# Fitting an antibody Fv to a Bacteroides PD-(D/E)XK nuclease superfamily protein

A phenylalanine projected from a helix at one end of this site, its ring lying against the antibody's heavy chain. The target was a PD-(D/E)XK nuclease superfamily protein from Bacteroides, possibly a single domain of it. The structures and binding effects described here, however plausible, were computed rather than measured.

Target sequence: MAYRGEWEPVFRFFAQELERQSAIREFIDGEAHVKGFLLAYLGLTQGYILLPEYESSKGYADFYMMPDLVRQPDIVYSYIVEVKYVRRDTSDADIALLKRDAAEQLRRYADDGKVARTKGNTQLGLITLVFKGWELVALEKLASRADCENESEA

Starting Fv: VH: EVQLVQSGAEVKKPGASVKVSCKASGYTFTDYSMHWVRQAPGQGLEWIGYIFVRFGIITYARKFQGRVTMTADTSTSTVYMELSSLRSEDTAVYYCARAELLYLPALAYWGQGTLVTVSS VL: DVQVTQSPSSLSASVGDRVTITCRSSQSLSFYYGFNFLSWYLHKPGKAPQLLIYEASKRESGVPDRFSGSGSGTDFTLTISSLQPEDFATYYCQQYLNQLWTFGQGTKVEIK

Modelled complex:
Amino acid sequence: MAYRGEWEPVFRFFAQELERQSAIREFIDGEAHVKGFLLAYLGLTQGYILLPEYESSKGYADFYMMPDLVRQPDIVYSYIVEVKYVRRDTSDADIALLKRDAAEQLRRYADDGKVARTKGNTQLGLITLVFKGWELVALEKLASRADCENESEA
Amino acid sequence: EVQLVQSGAEVKKPGASVKVSCKASGYTFTDYSMHWVRQAPGQGLEWIGYIFVRFGIITYARKFQGRVTMTADTSTSTVYMELSSLRSEDTAVYYCARAELLYLPALAYWGQGTLVTVSS
Amino acid sequence: DVQVTQSPSSLSASVGDRVTITCRSSQSLSFYYGFNFLSWYLHKPGKAPQLLIYEASKRESGVPDRFSGSGSGTDFTLTISSLQPEDFATYYCQQYLNQLWTFGQGTKVEIK
Repeated sequence: MAYRGEWEPVFRFFAQELERQSAIREFIDGEAHVKGFLLAYLGLTQGYILLPEYESSKGYADFYMMPDLVRQPDIVYSYIVEVKYVRRDTSDADIALLKRDAAEQLRRYADDGKVARTKGNTQLGLITLVFKGWELVALEKLASRADCENESEA
Repeated sequence: EVQLVQSGAEVKKPGASVKVSCKASGYTFTDYSMHWVRQAPGQGLEWIGYIFVRFGIITYARKFQGRVTMTADTSTSTVYMELSSLRSEDTAVYYCARAELLYLPALAYWGQGTLVTVSS
Repeated sequence: DVQVTQSPSSLSASVGDRVTITCRSSQSLSFYYGFNFLSWYLHKPGKAPQLLIYEASKRESGVPDRFSGSGSGTDFTLTISSLQPEDFATYYCQQYLNQLWTFGQGTKVEIK
């Protein structure tokens, strides 16, 4: 995750564990528990300072995986993660719109001056997770701003 | 049924090392973090560190950094904690404990404990 | 590093008493509309610790409802509404927000 950018297996494993455990737990509060358990799970990773409910000048990100460049200056990747929680009857079309809204939020958070200073030279990954209850139904990393800007200029 | 069975009591001299084992059963060994916690006589619980085998993650409490080593053997589903340069204040009961991913820091399953006595 | 401090260090109480133990954290443990990164444990000599409360307020399976947890931010409370003979033990809070996990120093509950 930190050095090779292999973020997807980490989140898919977490999602599998959430689904497996949710079958036996009826008191879990949905969105708050998904986010809290994701943060606790990611706390097992090394090389990051995990900043839940990260306040930027543009709003709040669900969490920022800030690289701990003092202790591990050779980290290559950092991440901002947005988690969306929807009703079970939410359509695929509505999920697609929600992913677009999440993408816009993530791009605004990526423009934050504090993120720019703290991420250093790492490649910032912008990740959206969408849950229907305990089920991960969408997992997406946005194209980099540089990639998007270059394509637009062509 | 989740079970954690630890190795037997040890008596050591100052400056020696001790290696305590924790054999796990009843779950997918690699998919949960295993923690070590100790209690010295008359003292509180003290977290030592954890190992998470699936991702090769090991973290030690600052106090133990440099003296503790945690390893795992997936073929026997066993975690080891080795503490070196033992001092009398390392006399304690050492516990392994498994976290739940949904409860992650909630240490719901505990081994029976291993008494390590360090005496001159 | 996040530190947690319990109060009191010990207390004496009688069966039937209401007991309150506090845990204070050096930084907030509350996020996502009240998801709290704090657990409570009971420990008796010669036995392994027992998880009582997770997420500050949720009882573990098999824990009697006389045990309750509350609080948010940096201040958390474990309450035993009517103390029973089996409840004389040492109680620990434990935070789990960051990469380094810590226990409070413990609160010993003794028979008056």

H: and L: mark the antibody's heavy and light chains, and unprefixed residues belong to the target. Numbering is sequential along each chain. Each trial was built on the best design so far, the incumbent, which only a predicted improvement replaced.

## CDR-H2, CDR-L1 and their neighbors

Trial 1 combined H:Arg54→Val/L:Phe31→Arg/L:Tyr54→Leu. The arginine had rested on Phe13, the phenylalanine on Pro52 and Glu53, and the framework tyrosine had hydrogen-bonded to Arg25. Predicted affinity was retained, so the incumbent stayed. The new side chains made little or no contact, but L:Tyr33 picked up Lys35 and Leu39, and H:Leu102 reached Tyr41, which may have compensated.

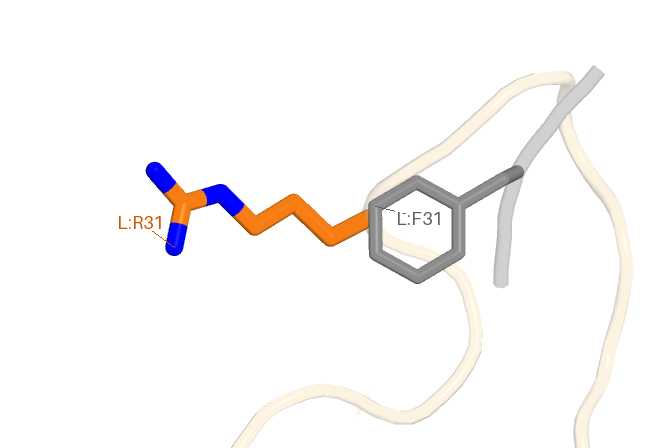
L:Phe31→Arg, with the old binder laid onto the new pose, the old side chain gray and the new one orange; target residues, blue elsewhere, are too distant to appear. These views use one predicted model apiece and draw its polar contacts as dashes; the text counts only contacts that most of the models share.

Trial 2 was H:Phe52→Ser/H:Ile57→Thr/L:Tyr32→Gly. The heavy-chain pair had covered Phe13, Leu44 and Gln46, while the tyrosine lay along the helix from Ala32 to Leu39 and hydrogen-bonded to Glu53 and Asp62. The modelled complex was likely looser than the incumbent's. No reliable pose emerged, though removing so much nonpolar surface was a plausible cause.

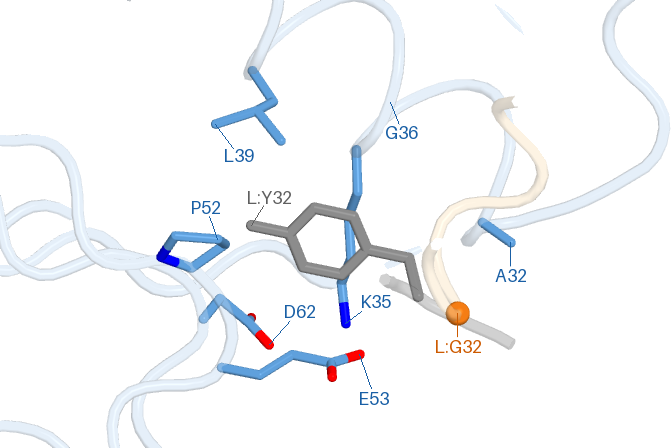
L:Tyr32→Gly among Lys35, Leu39, Pro52, Glu53 and Asp62.

Trial 3 introduced H:Ile57→Arg/H:Leu104→Phe/L:Phe31→Tyr. The isoleucine had touched Leu44 and Gln46, the leucine Ala40 and Tyr41, and the phenylalanine Pro52 and Glu53. In silico, affinity improved, and this variant became the incumbent. The pose shifted: H:Arg57 lay against Leu44 and hydrogen-bonded to the Thr45 backbone, H:Phe104 covered Ala40 and Leu44, and L:Tyr31 met Leu39. Arginine's aliphatic stem and polar tip may suit the end of a helix, but no single substitution could be credited.

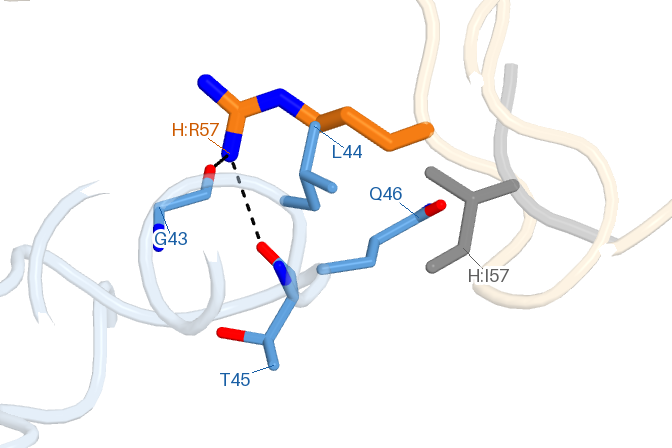
H:Ile57→Arg beside Gly43, Leu44, Thr45 and Gln46.

## The heavy-chain loops around Phe13 and Leu44

Trial 4 was H:Arg54→Asn/H:Glu100→Ala/H:Pro105→Trp. The arginine had contacted Phe13, the glutamate had grazed Gln21 and Arg25, and the proline had no lasting partner. For predicted binding, this was a step backward. H:Trp105 reached Ala40, Tyr41 and Leu44, while the other new residues stayed unengaged. Its neighbors lost contacts with Phe13, Phe14 and Leu44, suggesting that the added packing came at their expense.

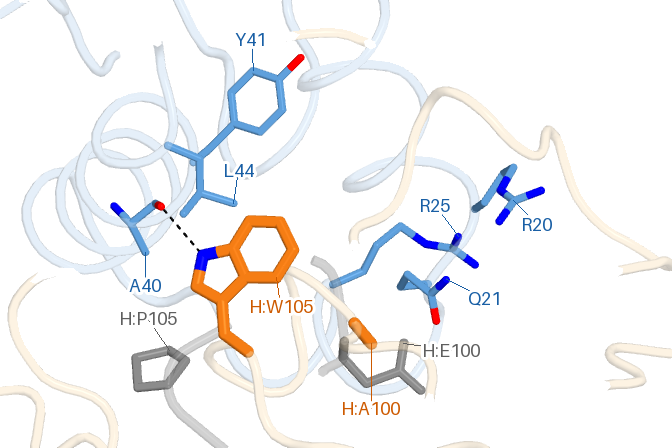
H:Pro105→Trp/H:Glu100→Ala with Gln21, Arg25, Ala40, Tyr41 and Leu44.

Trial 5 combined H:Phe52→Ile/H:Leu101→Phe/H:Leu102→Pro. H:Phe52 had sat on Leu44, H:Leu101 on Phe13, Glu17 and Tyr41, and H:Leu102 among Phe14, Glu17, Leu18, Gln21 and Phe37. Computed affinity was greatly diminished versus the incumbent. With no dependable pose, the loss could not be traced to one position.

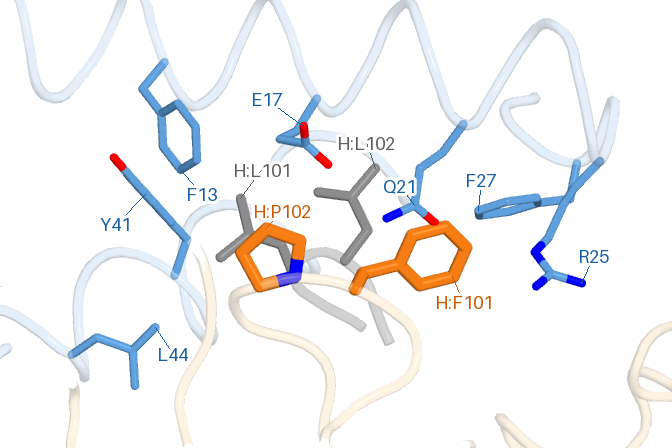
H:Leu102→Pro/H:Leu101→Phe laid onto the earlier pose, near Phe13, Glu17, Gln21 and Tyr41.

Trial 6 made H:Arg54→Leu alone, at the Phe13 contact. The complex was expected to be far looser than the incumbent's. Its geometry was uncertain, but the result suggested that arginine offered something beyond nonpolar contact, perhaps reach or charge. Valine had been tolerated in trial 1, though with other substitutions and before the pose shifted.

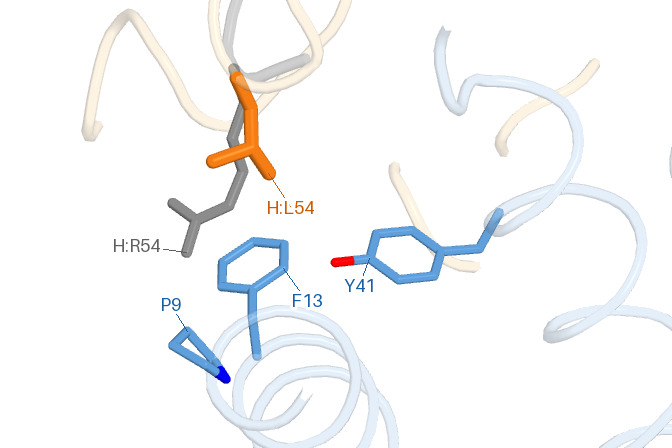
H:Arg54→Leu near Pro9, Phe13 and Tyr41.

Trial 7 was H:Arg54→Thr/H:Phe55→Ile/L:Gln99→Tyr. Beside the arginine on Phe13, H:Phe55 had spanned Val10, Tyr41, Leu44 and Thr45, while L:Gln99 only brushed Gly43. In silico, affinity declined steeply. The Fv could not be placed reliably; two shorter, β-branched residues in CDR-H2 may have covered the helices poorly.

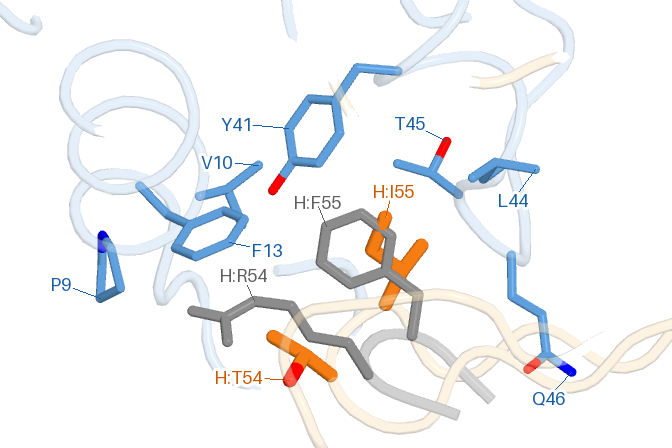
H:Phe55→Ile/H:Arg54→Thr with Val10, Phe13, Tyr41, Leu44 and Thr45.

Trial 8, H:Arg54→Phe, put a ring where the arginine had met Phe13. In terms of predicted binding, it was a large step backward. No trustworthy pose showed the rings stacking, and as with leucine, hydrophobic bulk apparently could not stand in for arginine.

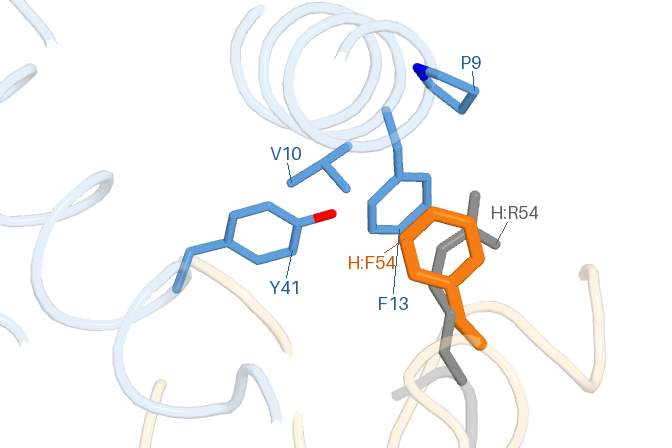
H:Arg54→Phe near Pro9, Val10, Phe13 and Tyr41.

Trial 9, H:Phe52→Trp, enlarged the ring resting on Leu44. Predicted affinity was sharply diminished. The new contacts could not be established, but the indole may have been too large for the space.

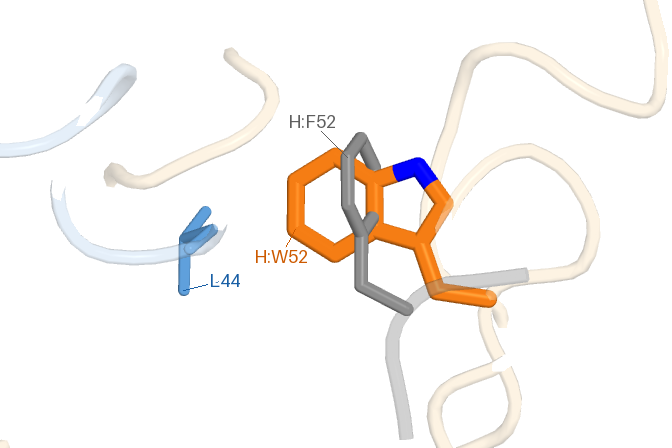
H:Phe52→Trp beside Leu44.

Trial 10, H:Phe52→Met, placed a flexible chain at the same Leu44 contact. The modelled complex was likely much looser than the incumbent's. Again no pose was convincing. Taken with tryptophan, this implied that the phenyl ring's shape mattered more than hydrophobicity alone.

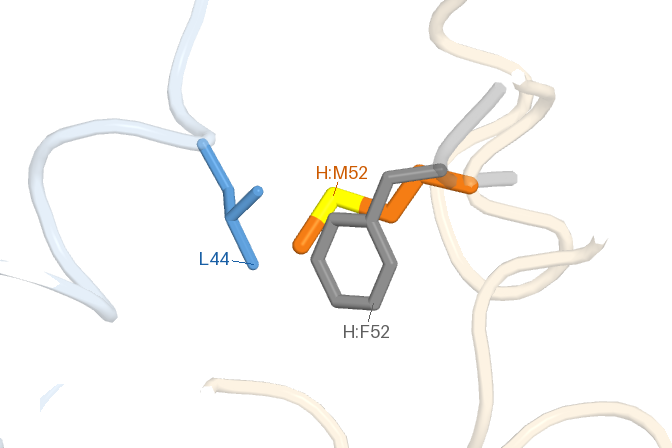
H:Phe52→Met beside Leu44.

## The light chain along the His33 to Ala40 stretch

Trial 11 was L:Tyr32→Lys, replacing a ring that had touched Leu39, Pro52 and Glu53. In silico, affinity declined relative to the incumbent. The lysine formed a salt bridge with Glu53 but gave up the other partners, and neighboring L:Tyr33 lost Lys35, Glu53 and its hydrogen bond to the Asp62 backbone. The ion pair probably did not repay those losses.

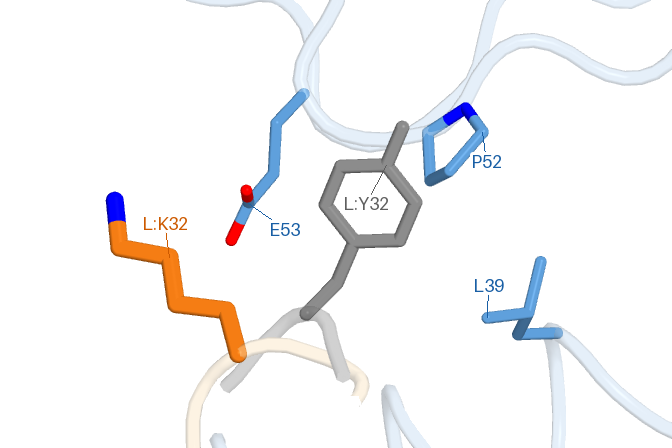
L:Tyr32→Lys with Leu39, Pro52 and Glu53.

Trial 12 was L:Phe35→Ile, replacing a ring that had lain across His33, Gly36 and Phe37. For predicted binding, this was an improvement, and it was carried forward. Isoleucine kept His33 and Gly36 and released Phe37. A smaller side chain may have fitted the helix more comfortably, although the contacts alone did not explain the gain.

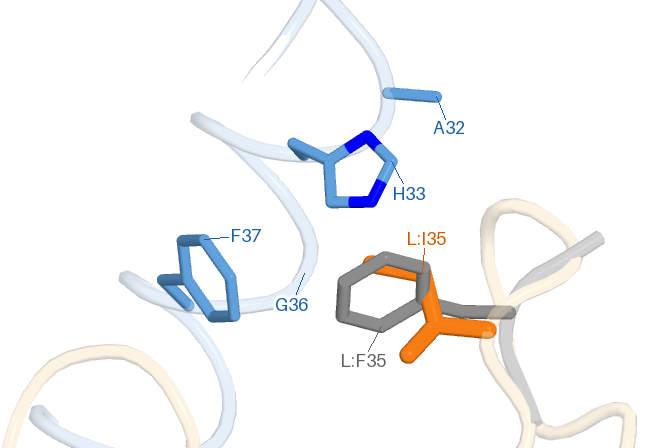
L:Phe35→Ile with Ala32, His33, Gly36 and Phe37.

Trial 13, L:Tyr96→His, altered a CDR-L3 residue in glancing contact with Ala40. Computed affinity was diminished versus the incumbent. Histidine held no steady contact, although L:Tyr54 gained Arg25 and L:Glu55 gained Phe37. The tyrosine may have supported nearby loops, since its direct contribution looked small.

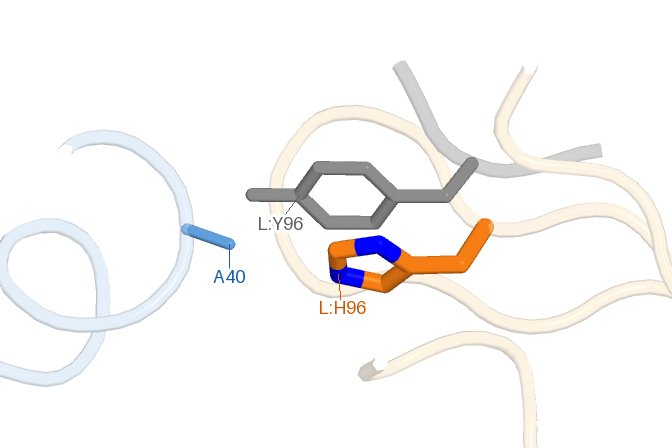
L:Tyr96→His near Ala40.

## Both chains across the helical face

Trial 14, H:Phe104→Leu, restored the starting residue where the ring had covered Ala40 and Leu44. The complex was predicted to be tighter, and the variant became the incumbent. The leucine touched Phe37, and CDR-H3 traded partners: H:Leu101 left Phe13, Glu17 and Tyr41 for Gln21, while H:Leu102 took up Phe13. Less bulk may have let the loop settle better.

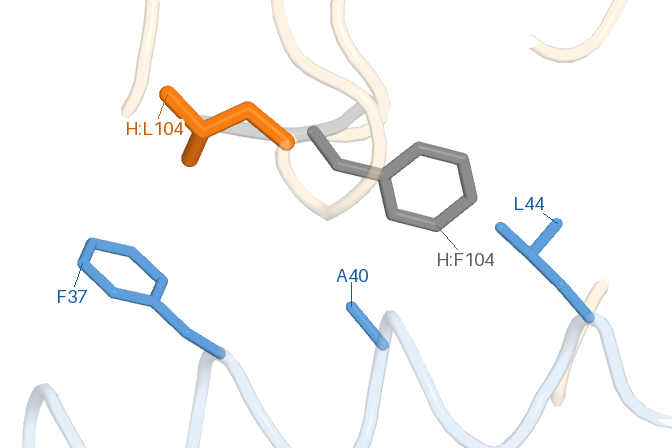
H:Phe104→Leu with Phe37, Ala40 and Leu44.

Trial 15 combined H:Arg54→Val/L:Tyr32→Arg/L:Tyr33→Thr. H:Arg54 had touched Phe13, and L:Tyr32 had touched Pro52. L:Tyr33 had nestled among Lys35, Gly36, Leu39, Pro52 and Phe63, hydrogen-bonding to the Glu53 and Asp62 backbones. In silico, affinity fell far below the incumbent's. No pose was reliable. Threonine seemed too short to fill the tyrosine's niche, but the other substitutions could have contributed.

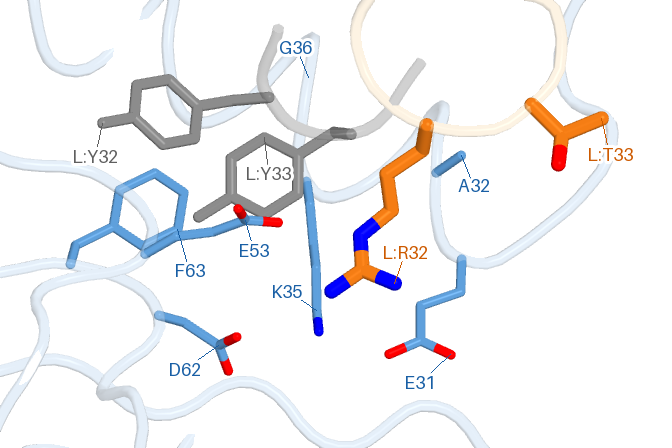
L:Tyr33→Thr/L:Tyr32→Arg laid onto the earlier pose, near Lys35, Gly36, Glu53, Asp62 and Phe63.

Trial 16, H:Phe52→Arg, brought a charge to the Leu44 contact. In terms of predicted binding, it was a major setback. The arrangement was unresolved, but the result again suggested a space suited to a phenyl ring.

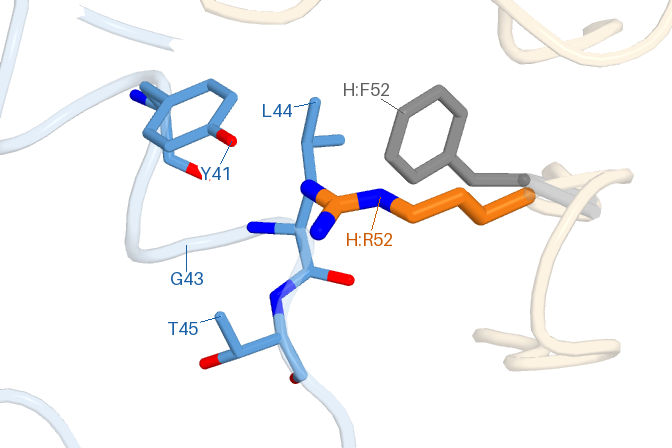
H:Phe52→Arg laid onto the earlier pose, near Tyr41, Gly43, Leu44 and Thr45.

Trial 17 was H:Ser33→Ala/H:Leu102→Pro/L:Lys58→Trp. The serine had skimmed Leu44, the leucine had contacted Phe13, Glu17 and Tyr41, and the lysine had hydrogen-bonded to His33 and the Phe27 backbone. Predicted affinity improved over the incumbent, and all three were kept. Alanine made no steady contact, proline retained the leucine's partners, and tryptophan lay against Phe27, while L:Glu60 lost its salt bridge to Arg25. Aromatic packing or a stiffer loop may have helped, but neither was isolated. The same proline had appeared in trial 5, a reminder that a combination's outcome need not apply to each member.

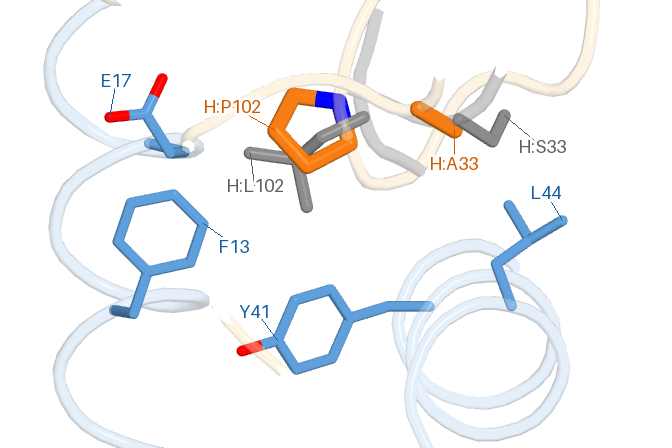
H:Leu102→Pro/H:Ser33→Ala with Phe13, Glu17, Tyr41 and Leu44.

## The whole interface

The best design came from trial 17 and was predicted to bind far better than the start. It carried H:Ser33→Ala/H:Ile57→Arg/H:Leu102→Pro and L:Phe31→Tyr/L:Phe35→Ile/L:Lys58→Trp.

Final Fv: VH: EVQLVQSGAEVKKPGASVKVSCKASGYTFTDYAMHWVRQAPGQGLEWIGYIFVRFGRITYARKFQGRVTMTADTSTSTVYMELSSLRSEDTAVYYCARAELPYLPALAYWGQGTLVTVSS VL: DVQVTQSPSSLSASVGDRVTITCRSSQSLSYYYGINFLSWYLHKPGKAPQLLIYEASWRESGVPDRFSGSGSGTDFTLTISSLQPEDFATYYCQQYLNQLWTFGQGTKVEIK

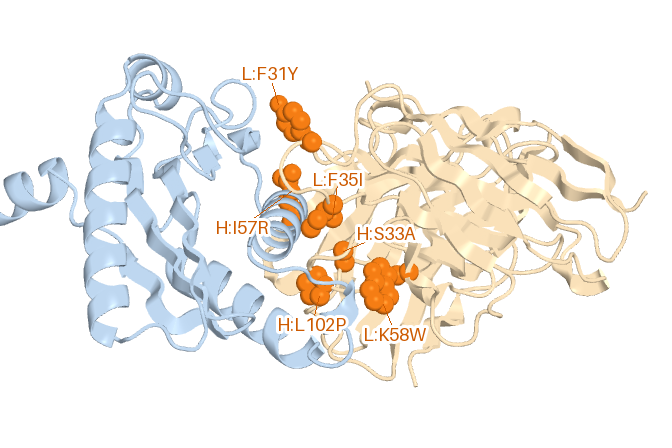
The final complex, with the target pale blue, the binder pale orange and side chains that differ from the start as orange spheres.

The predictions favored closely fitted coverage of Phe13, Tyr41, Leu44 and Thr45. The clearest preferences were phenylalanine at H:52 and, in this pose, arginine at H:54, with H:Phe55, H:Arg57, H:Pro102 and H:Tyr103 completing the patch. On the light chain, they favored tyrosines near Pro52 and Glu53, with L:Tyr33 reaching Leu39, Phe63 and the Asp62 backbone. Medium aliphatic residues did better than phenylalanine at L:35 and H:104, whereas H:Arg57, H:Pro102 and L:Trp58 had support only in combinations.

The predictions argued against replacing H:Phe52 with a larger, flexible or charged residue, putting large hydrophobes at H:54, swapping L:Tyr96 for histidine, or trading the packing of L:Tyr32 for a salt bridge.